# Mutating a minibinder against a bacterial glycosyl transferase domain protein

The surface covered by this binder was mostly helical, with leucines and aromatic side chains set among charged and polar residues. It belonged to a bacterial glycosyl transferase family 28 C-terminal domain-containing protein, and the binder was a 67-residue chain with three helices.

Target sequence: MIFVVVSTGHFDPLIAACSRLHPTYDFIGQIGSSQVEPPFSHFKTASPSQLESYMARAELVVTHAGTGMLSMLYGLKKKCVVVPKQIRYGEANDGQVELARKWQELGIGVLCLDVNELSNAIEKCRRLDPVFPVFPALGRSLRKCLAPHLPKGYESEPGPSSLKGAVPSQQV

Starting binder: GEEEEDLFKFPSLRKFIKDAFVKYFEETYGLDTKEAREVFNEFASEVSADELIAAALILHSILKEDE

Every structure and binding outcome described here was computed, and none was measured. Each step mutated the incumbent, meaning the best binder so far, and was judged against it.

## Step 1: I53→F

In the binder's third helix, I53 rested against target K102. Upon I53→F, the complex was predicted to form far less readily. The phenylalanine reached target L99 as well as K102, but the binder shifted, and its V47 and E51 left target L138. The ring was probably too bulky for this site.

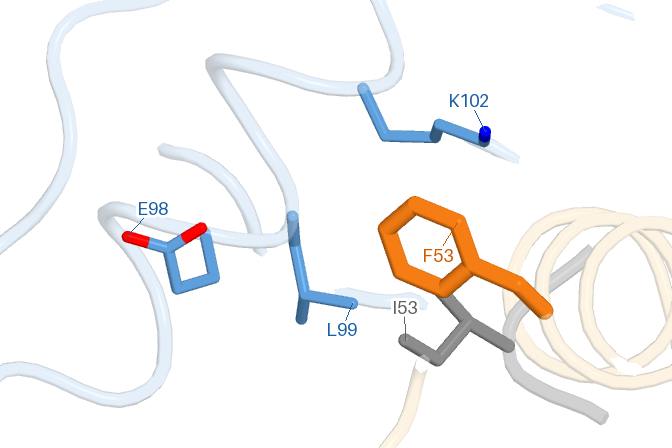
I53→F beside target E98, L99 and K102, with the old side chain gray, the new one orange and target residues blue. In every panel, a dashed line is a polar contact in that particular model; the description keeps to bonds found in a majority of the models.

## Step 2: F8→M/L63→M/D66→A

Binder F8 had no steady partner. In the tail, L63 touched target G139, L142 and R143, while D66 grazed target R140 and R143. The three mutations appeared to leave predicted affinity lower. M8 remained unengaged, M63 kept the backbone hydrogen bond to R143, and the G139 contact passed to A66. Binder L57 also lost target L70 and K102, suggesting looser packing, though no single mutation could be blamed.

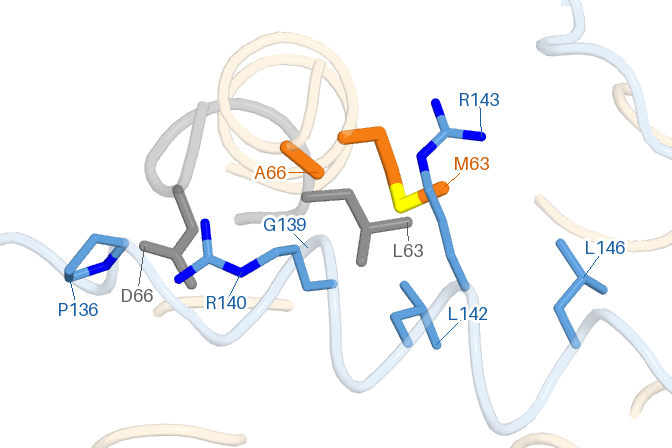
L63→M and D66→A near target G139, R140, L142 and R143.

## Step 3: E35→Q/I53→T/H60→N

Binder E35, in the second helix, brushed target H149; I53 lay against target K102; and loop residue H60 made a backbone hydrogen bond to target S71. Computed affinity after these mutations stood above the incumbent's, and all three were carried forward. Each new residue kept its predecessor's contacts, so the interface neither explained the gain nor singled out its source.

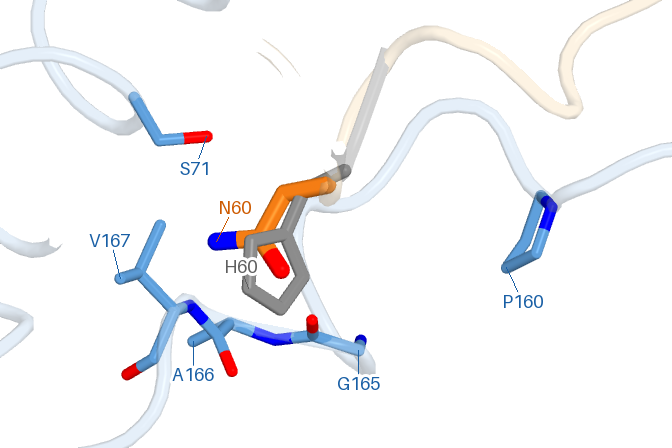
H60→N with target S71, P160 and V167.

## Step 4: L13→I

In the binder's first helix, L13 touched target E98 and L99. Benchmarked against the incumbent, the isoleucine variant ranked lower for predicted binding. I13 kept both partners and added target G95, but binder N60 lost its hydrogen bond to target S71. Branching closer to the backbone may have altered how the binder sat.

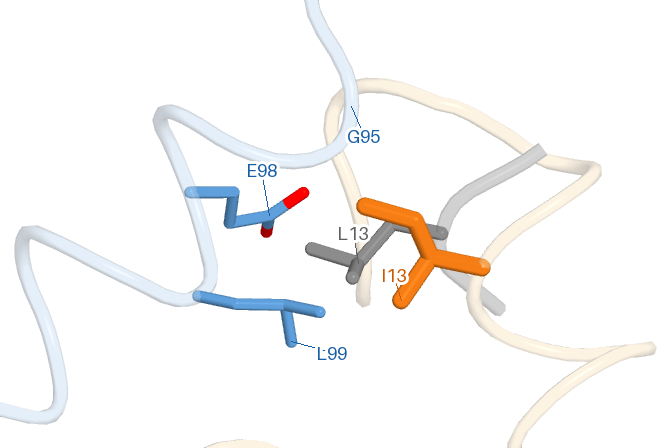
L13→I beside target G95, E98 and L99.

## Step 5: S61→R

Binder S61, in the loop after the third helix, lay against target Y74. The modelled consequence of arginine for complex formation was a large loss. R61 formed a salt bridge with target E52 but gave up Y74. The charge pair apparently could not replace a small residue's close fit against the ring.

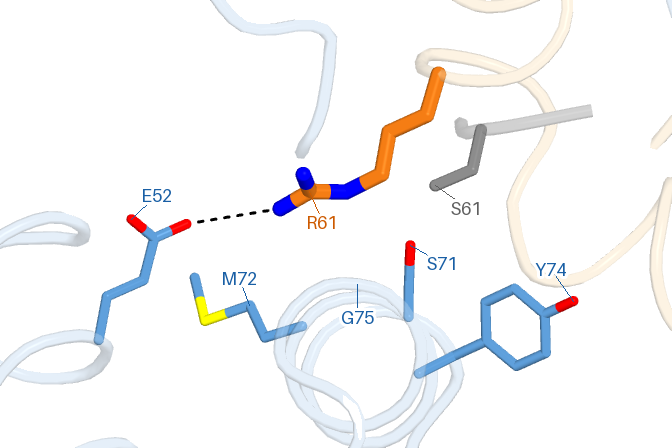
S61→R with target E52, S71 and Y74.

## Step 6: L13→I/K15→R/I58→Q

Binder L13 contacted target E98 and L99, K15 had no steady partner, and third-helix I58 nestled against target Y74, W103 and F135. The predicted outcome, relative to the incumbent, was a large loss. The variant could not be placed reliably. L13→I alone had cost less, so the other mutations probably contributed, perhaps by putting polar glutamine among aromatic rings.

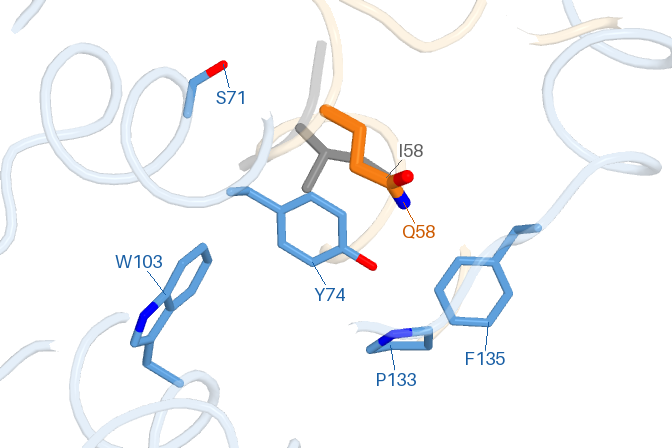
I58→Q with target Y74, W103 and F135.

## Step 7: A54→S

In the binder's third helix, A54 touched target F135. With serine there, the modelled complex formed about as readily, and the incumbent stayed. S54 kept F135 and added a hydrogen bond to target K102, which may only have repaid the cost of taking the hydroxyl out of water.

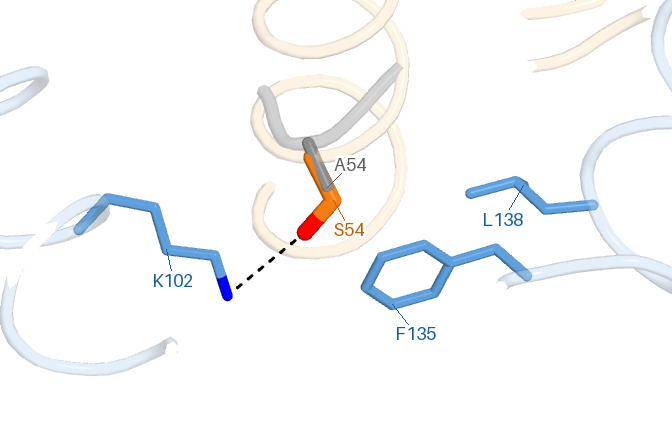
A54→S near target K102, F135 and L138.

## Step 8: I62→F

Binder I62, in the tail, sat against target L138 and G139. Phenylalanine seemed to leave computed affinity much lower. F62 found no steady partner, the binder moved, and its L57 and N60 lost contacts too. The ring probably could not fit where isoleucine had.

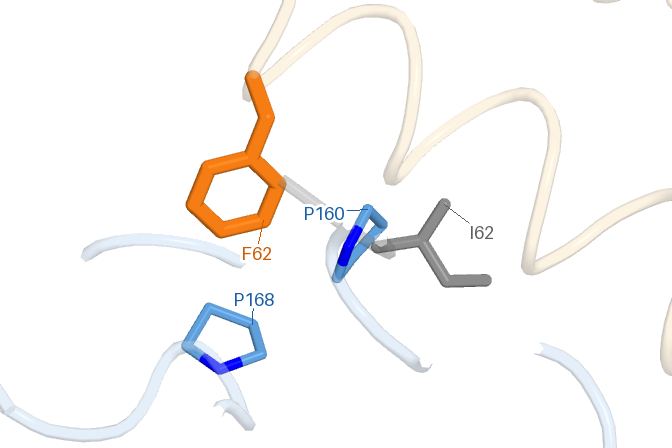
I62→F with target P160 and P168, the old binder laid onto the new pose.

## Step 9: L31→F

In the loop between the binder's first two helices, L31 touched target H149. Predicted affinity after L31→F stood roughly level with that of the incumbent, which was retained. F31 reached target L146, H149 and L150, and binder Q35 gained a hydrogen bond to H149. This edge apparently had room for a ring, but extra contacts brought no clear benefit.

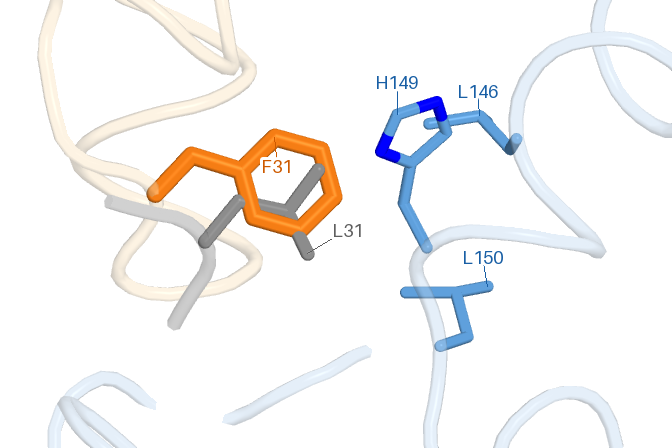
L31→F beside target L146, H149 and L150.

## Step 10: E27→R/Y29→E/E42→Y

In the binder's first helix, E27 had no steady partner and Y29 covered target L146 and L150; in the second, E42 touched target C145. Against the incumbent, this variant ranked far lower for predicted binding, with no dependable placement. Replacing an aromatic ring with a charge beside two leucines was a plausible cause, though it was never tested alone.

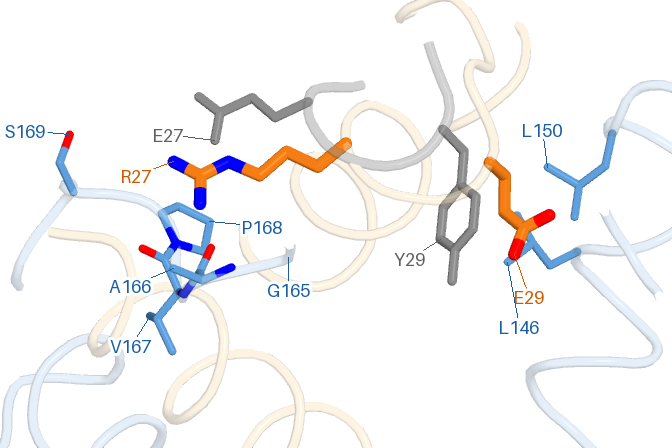
Y29→E and E27→R near target L146, L150 and V167, the variant laid onto the earlier design's pose.

## Step 11: V39→M

In the binder's second helix, V39 met target C145, L146 and H149. For complex formation, methionine brought a large predicted loss. M39 kept those partners and added target L142, while binder L63 lost its packing against target R143. The longer side chain may have crowded an already filled space.

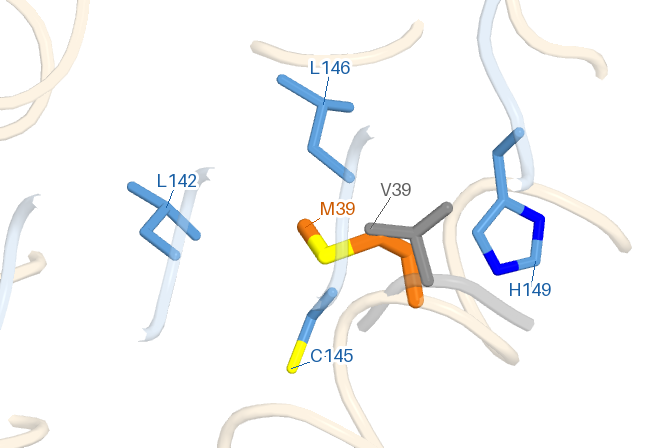
V39→M among target L142, C145, L146 and H149.

## Step 12: F10→N/S12→P/I58→L

Binder F10 leaned on target E98, S12 skimmed target N93, and I58 met target Y74, W103 and F135. Compared with the incumbent, the computed result was a heavy loss. L58 kept the aromatic partners, but N10 only grazed E98, P12 had no steady contact, and binder N60 lost its bond to target S71. Proline may have distorted the first helix, or leucine may have fitted differently; the effects were inseparable.

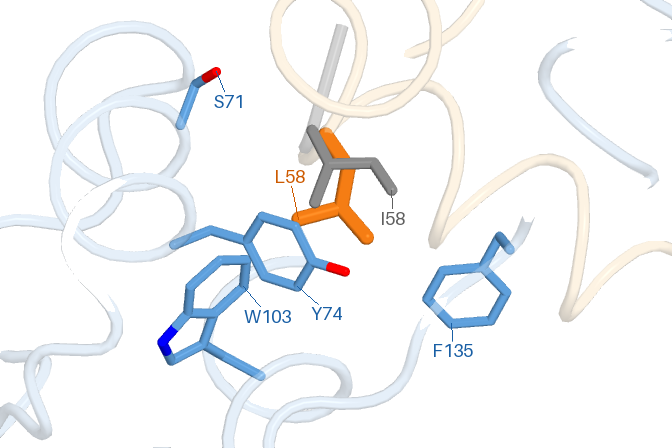
I58→L with target S71, Y74, W103 and F135.

## Step 13: T28→Y

Late in the binder's first helix, T28 made no lasting target contact. Upon T28→Y, the complex was expected to form much less readily. Y28 reached target G159 and P160, while binder I62 lost target G139. Engaging this outlying segment may have disturbed the main interface.

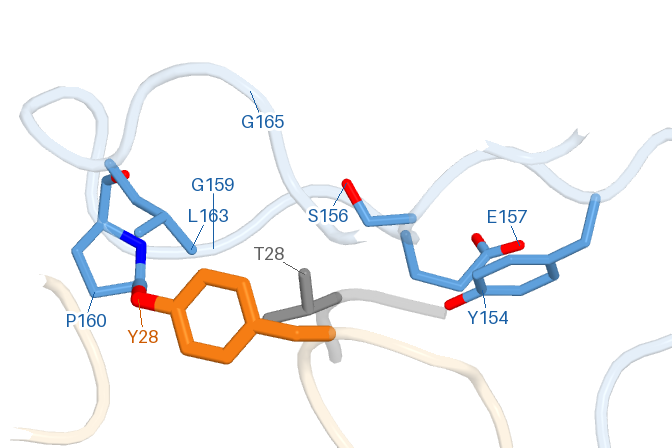
T28→Y near target Y154, G159 and P160.

## Step 14: E51→K/I58→W/L59→Q

Binder E51, in the third helix, touched target L138; I58 met target Y74, W103 and F135; and L59 made a backbone hydrogen bond to target S71. Together the mutations appeared to leave modelled affinity far lower, and no trustworthy pose emerged. Tryptophan may have overfilled the aromatic site, although the charge reversal or the lost leucine could also have mattered.

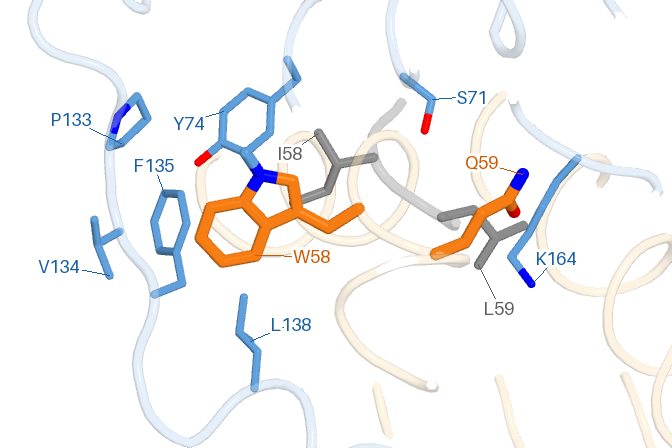
I58→W and L59→Q with target S71, Y74, F135 and L138.

## Step 15: Y24→I

In the binder's first helix, Y24 only brushed target P168. Predicted affinity after Y24→I stood far below the incumbent's. I24 had no steady partner, and the tail's contacts with target R143 rearranged. These changes hardly explained so large a drop; the tyrosine may have supported the binder's own fold.

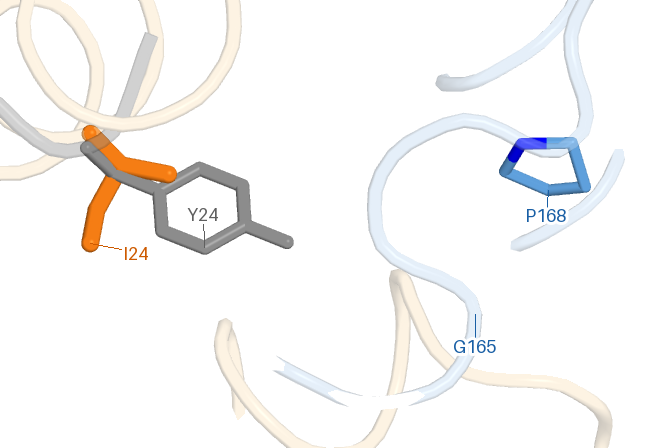
Y24→I near target G165 and P168.

## Step 16: S61→G

Binder loop residue S61 rested on target Y74. Set against the incumbent, the glycine variant ranked lower for computed binding. G61 scarcely reached Y74, and new contacts elsewhere did not compensate. Both replacements at this position weakened the Y74 contact, suggesting that it mattered.

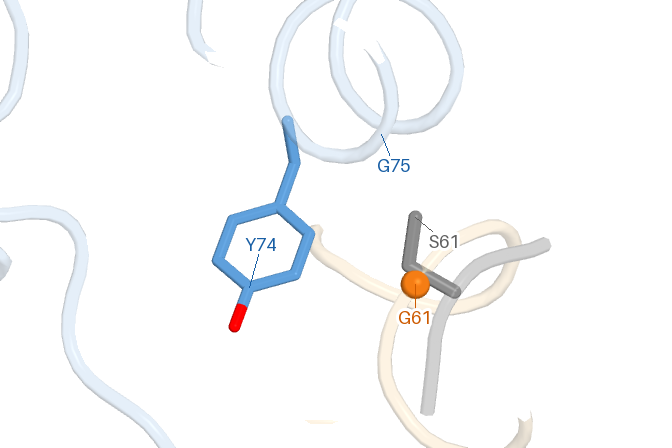
S61→G beside target Y74 and G75.

## Step 17: P11→S

In the binder's first helix, P11 had no steady target partner. The predicted consequence of serine for complex formation was a gain, and this variant became the incumbent. S11 also stayed clear of the target, but binder A20 gained target T67 while binder F10 left target E98. Removing proline's backbone constraint may have let the helix settle differently.

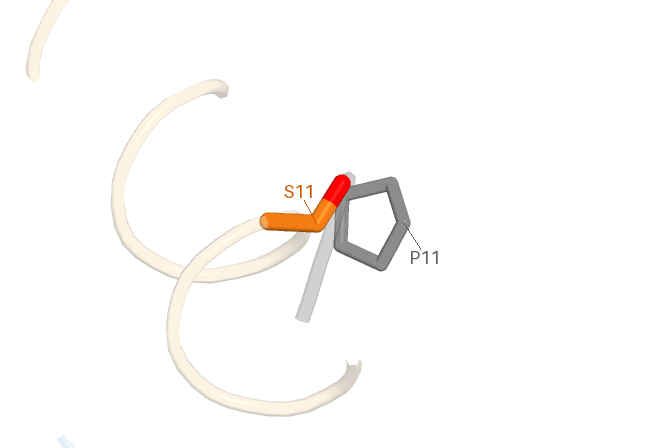
P11→S, with no target residue close enough to draw.

## Step 18: N60→L

Binder loop residue N60 lay against target S71 and made a backbone hydrogen bond to it. With the incumbent as the comparison, the predicted outcome for leucine was a large loss. L60 still touched S71 but lacked the bond, and binder F16 lost target N93 and G95. Histidine and asparagine had both allowed that bond, so a polar side chain may have helped position the loop.

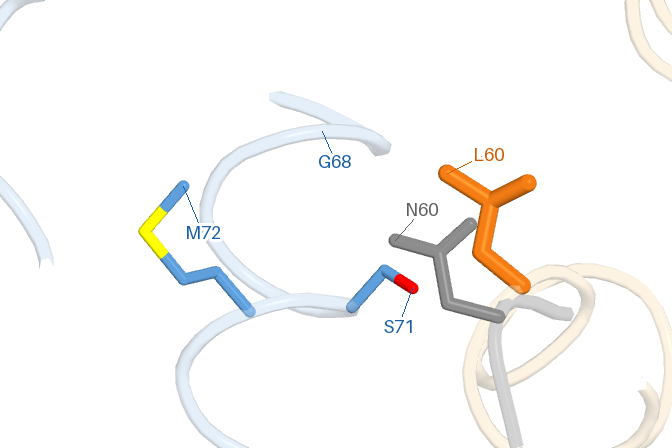
N60→L with target G68, S71 and M72.

## The final design and what this target wants

The best design carried P11→S/E35→Q/I53→T/H60→N. It ranked above the start for predicted binding, and its interface was modelled with confidence.

Final binder: GEEEEDLFKFSSLRKFIKDAFVKYFEETYGLDTKQAREVFNEFASEVSADELTAAALILNSILKEDE

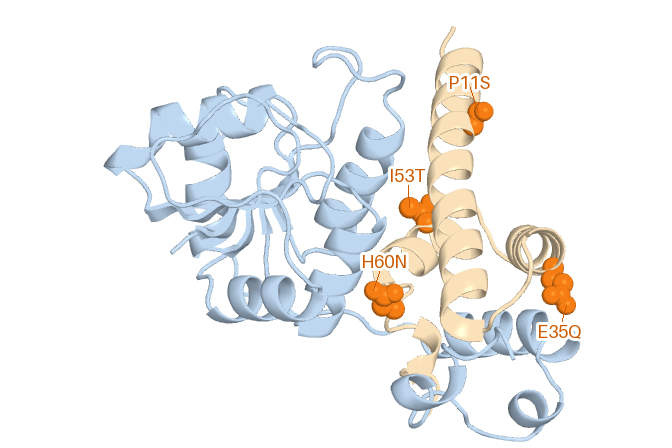
The final complex, with the target pale blue, the binder pale orange and side chains that differ from the start as orange spheres.

The predictions favored a largely hydrophobic binder face, with F21, F25, Y29, V39 and F43 spread over target L142, C145, L146 and L150. Binder L57 lay against target L70, L99, K102 and W103, and binder I58 against target Y74 and F135. Medium aliphatic side chains at binder positions 62 and 63 covered the target helix from L138 to R143. Every variant replacing I58 fared much worse, although each carried other mutations.

Elsewhere on the binder, the predictions favored leucine at 13, a polar residue at 60 beside target S71, serine at 61 against target Y74, and serine over proline at 11. They disfavored added bulk at binder positions 28, 39, 53, 61 and 62, and trading Y24 for isoleucine. Extra contacts were a poor guide: both predicted gains came without the mutated residues acquiring new target partners.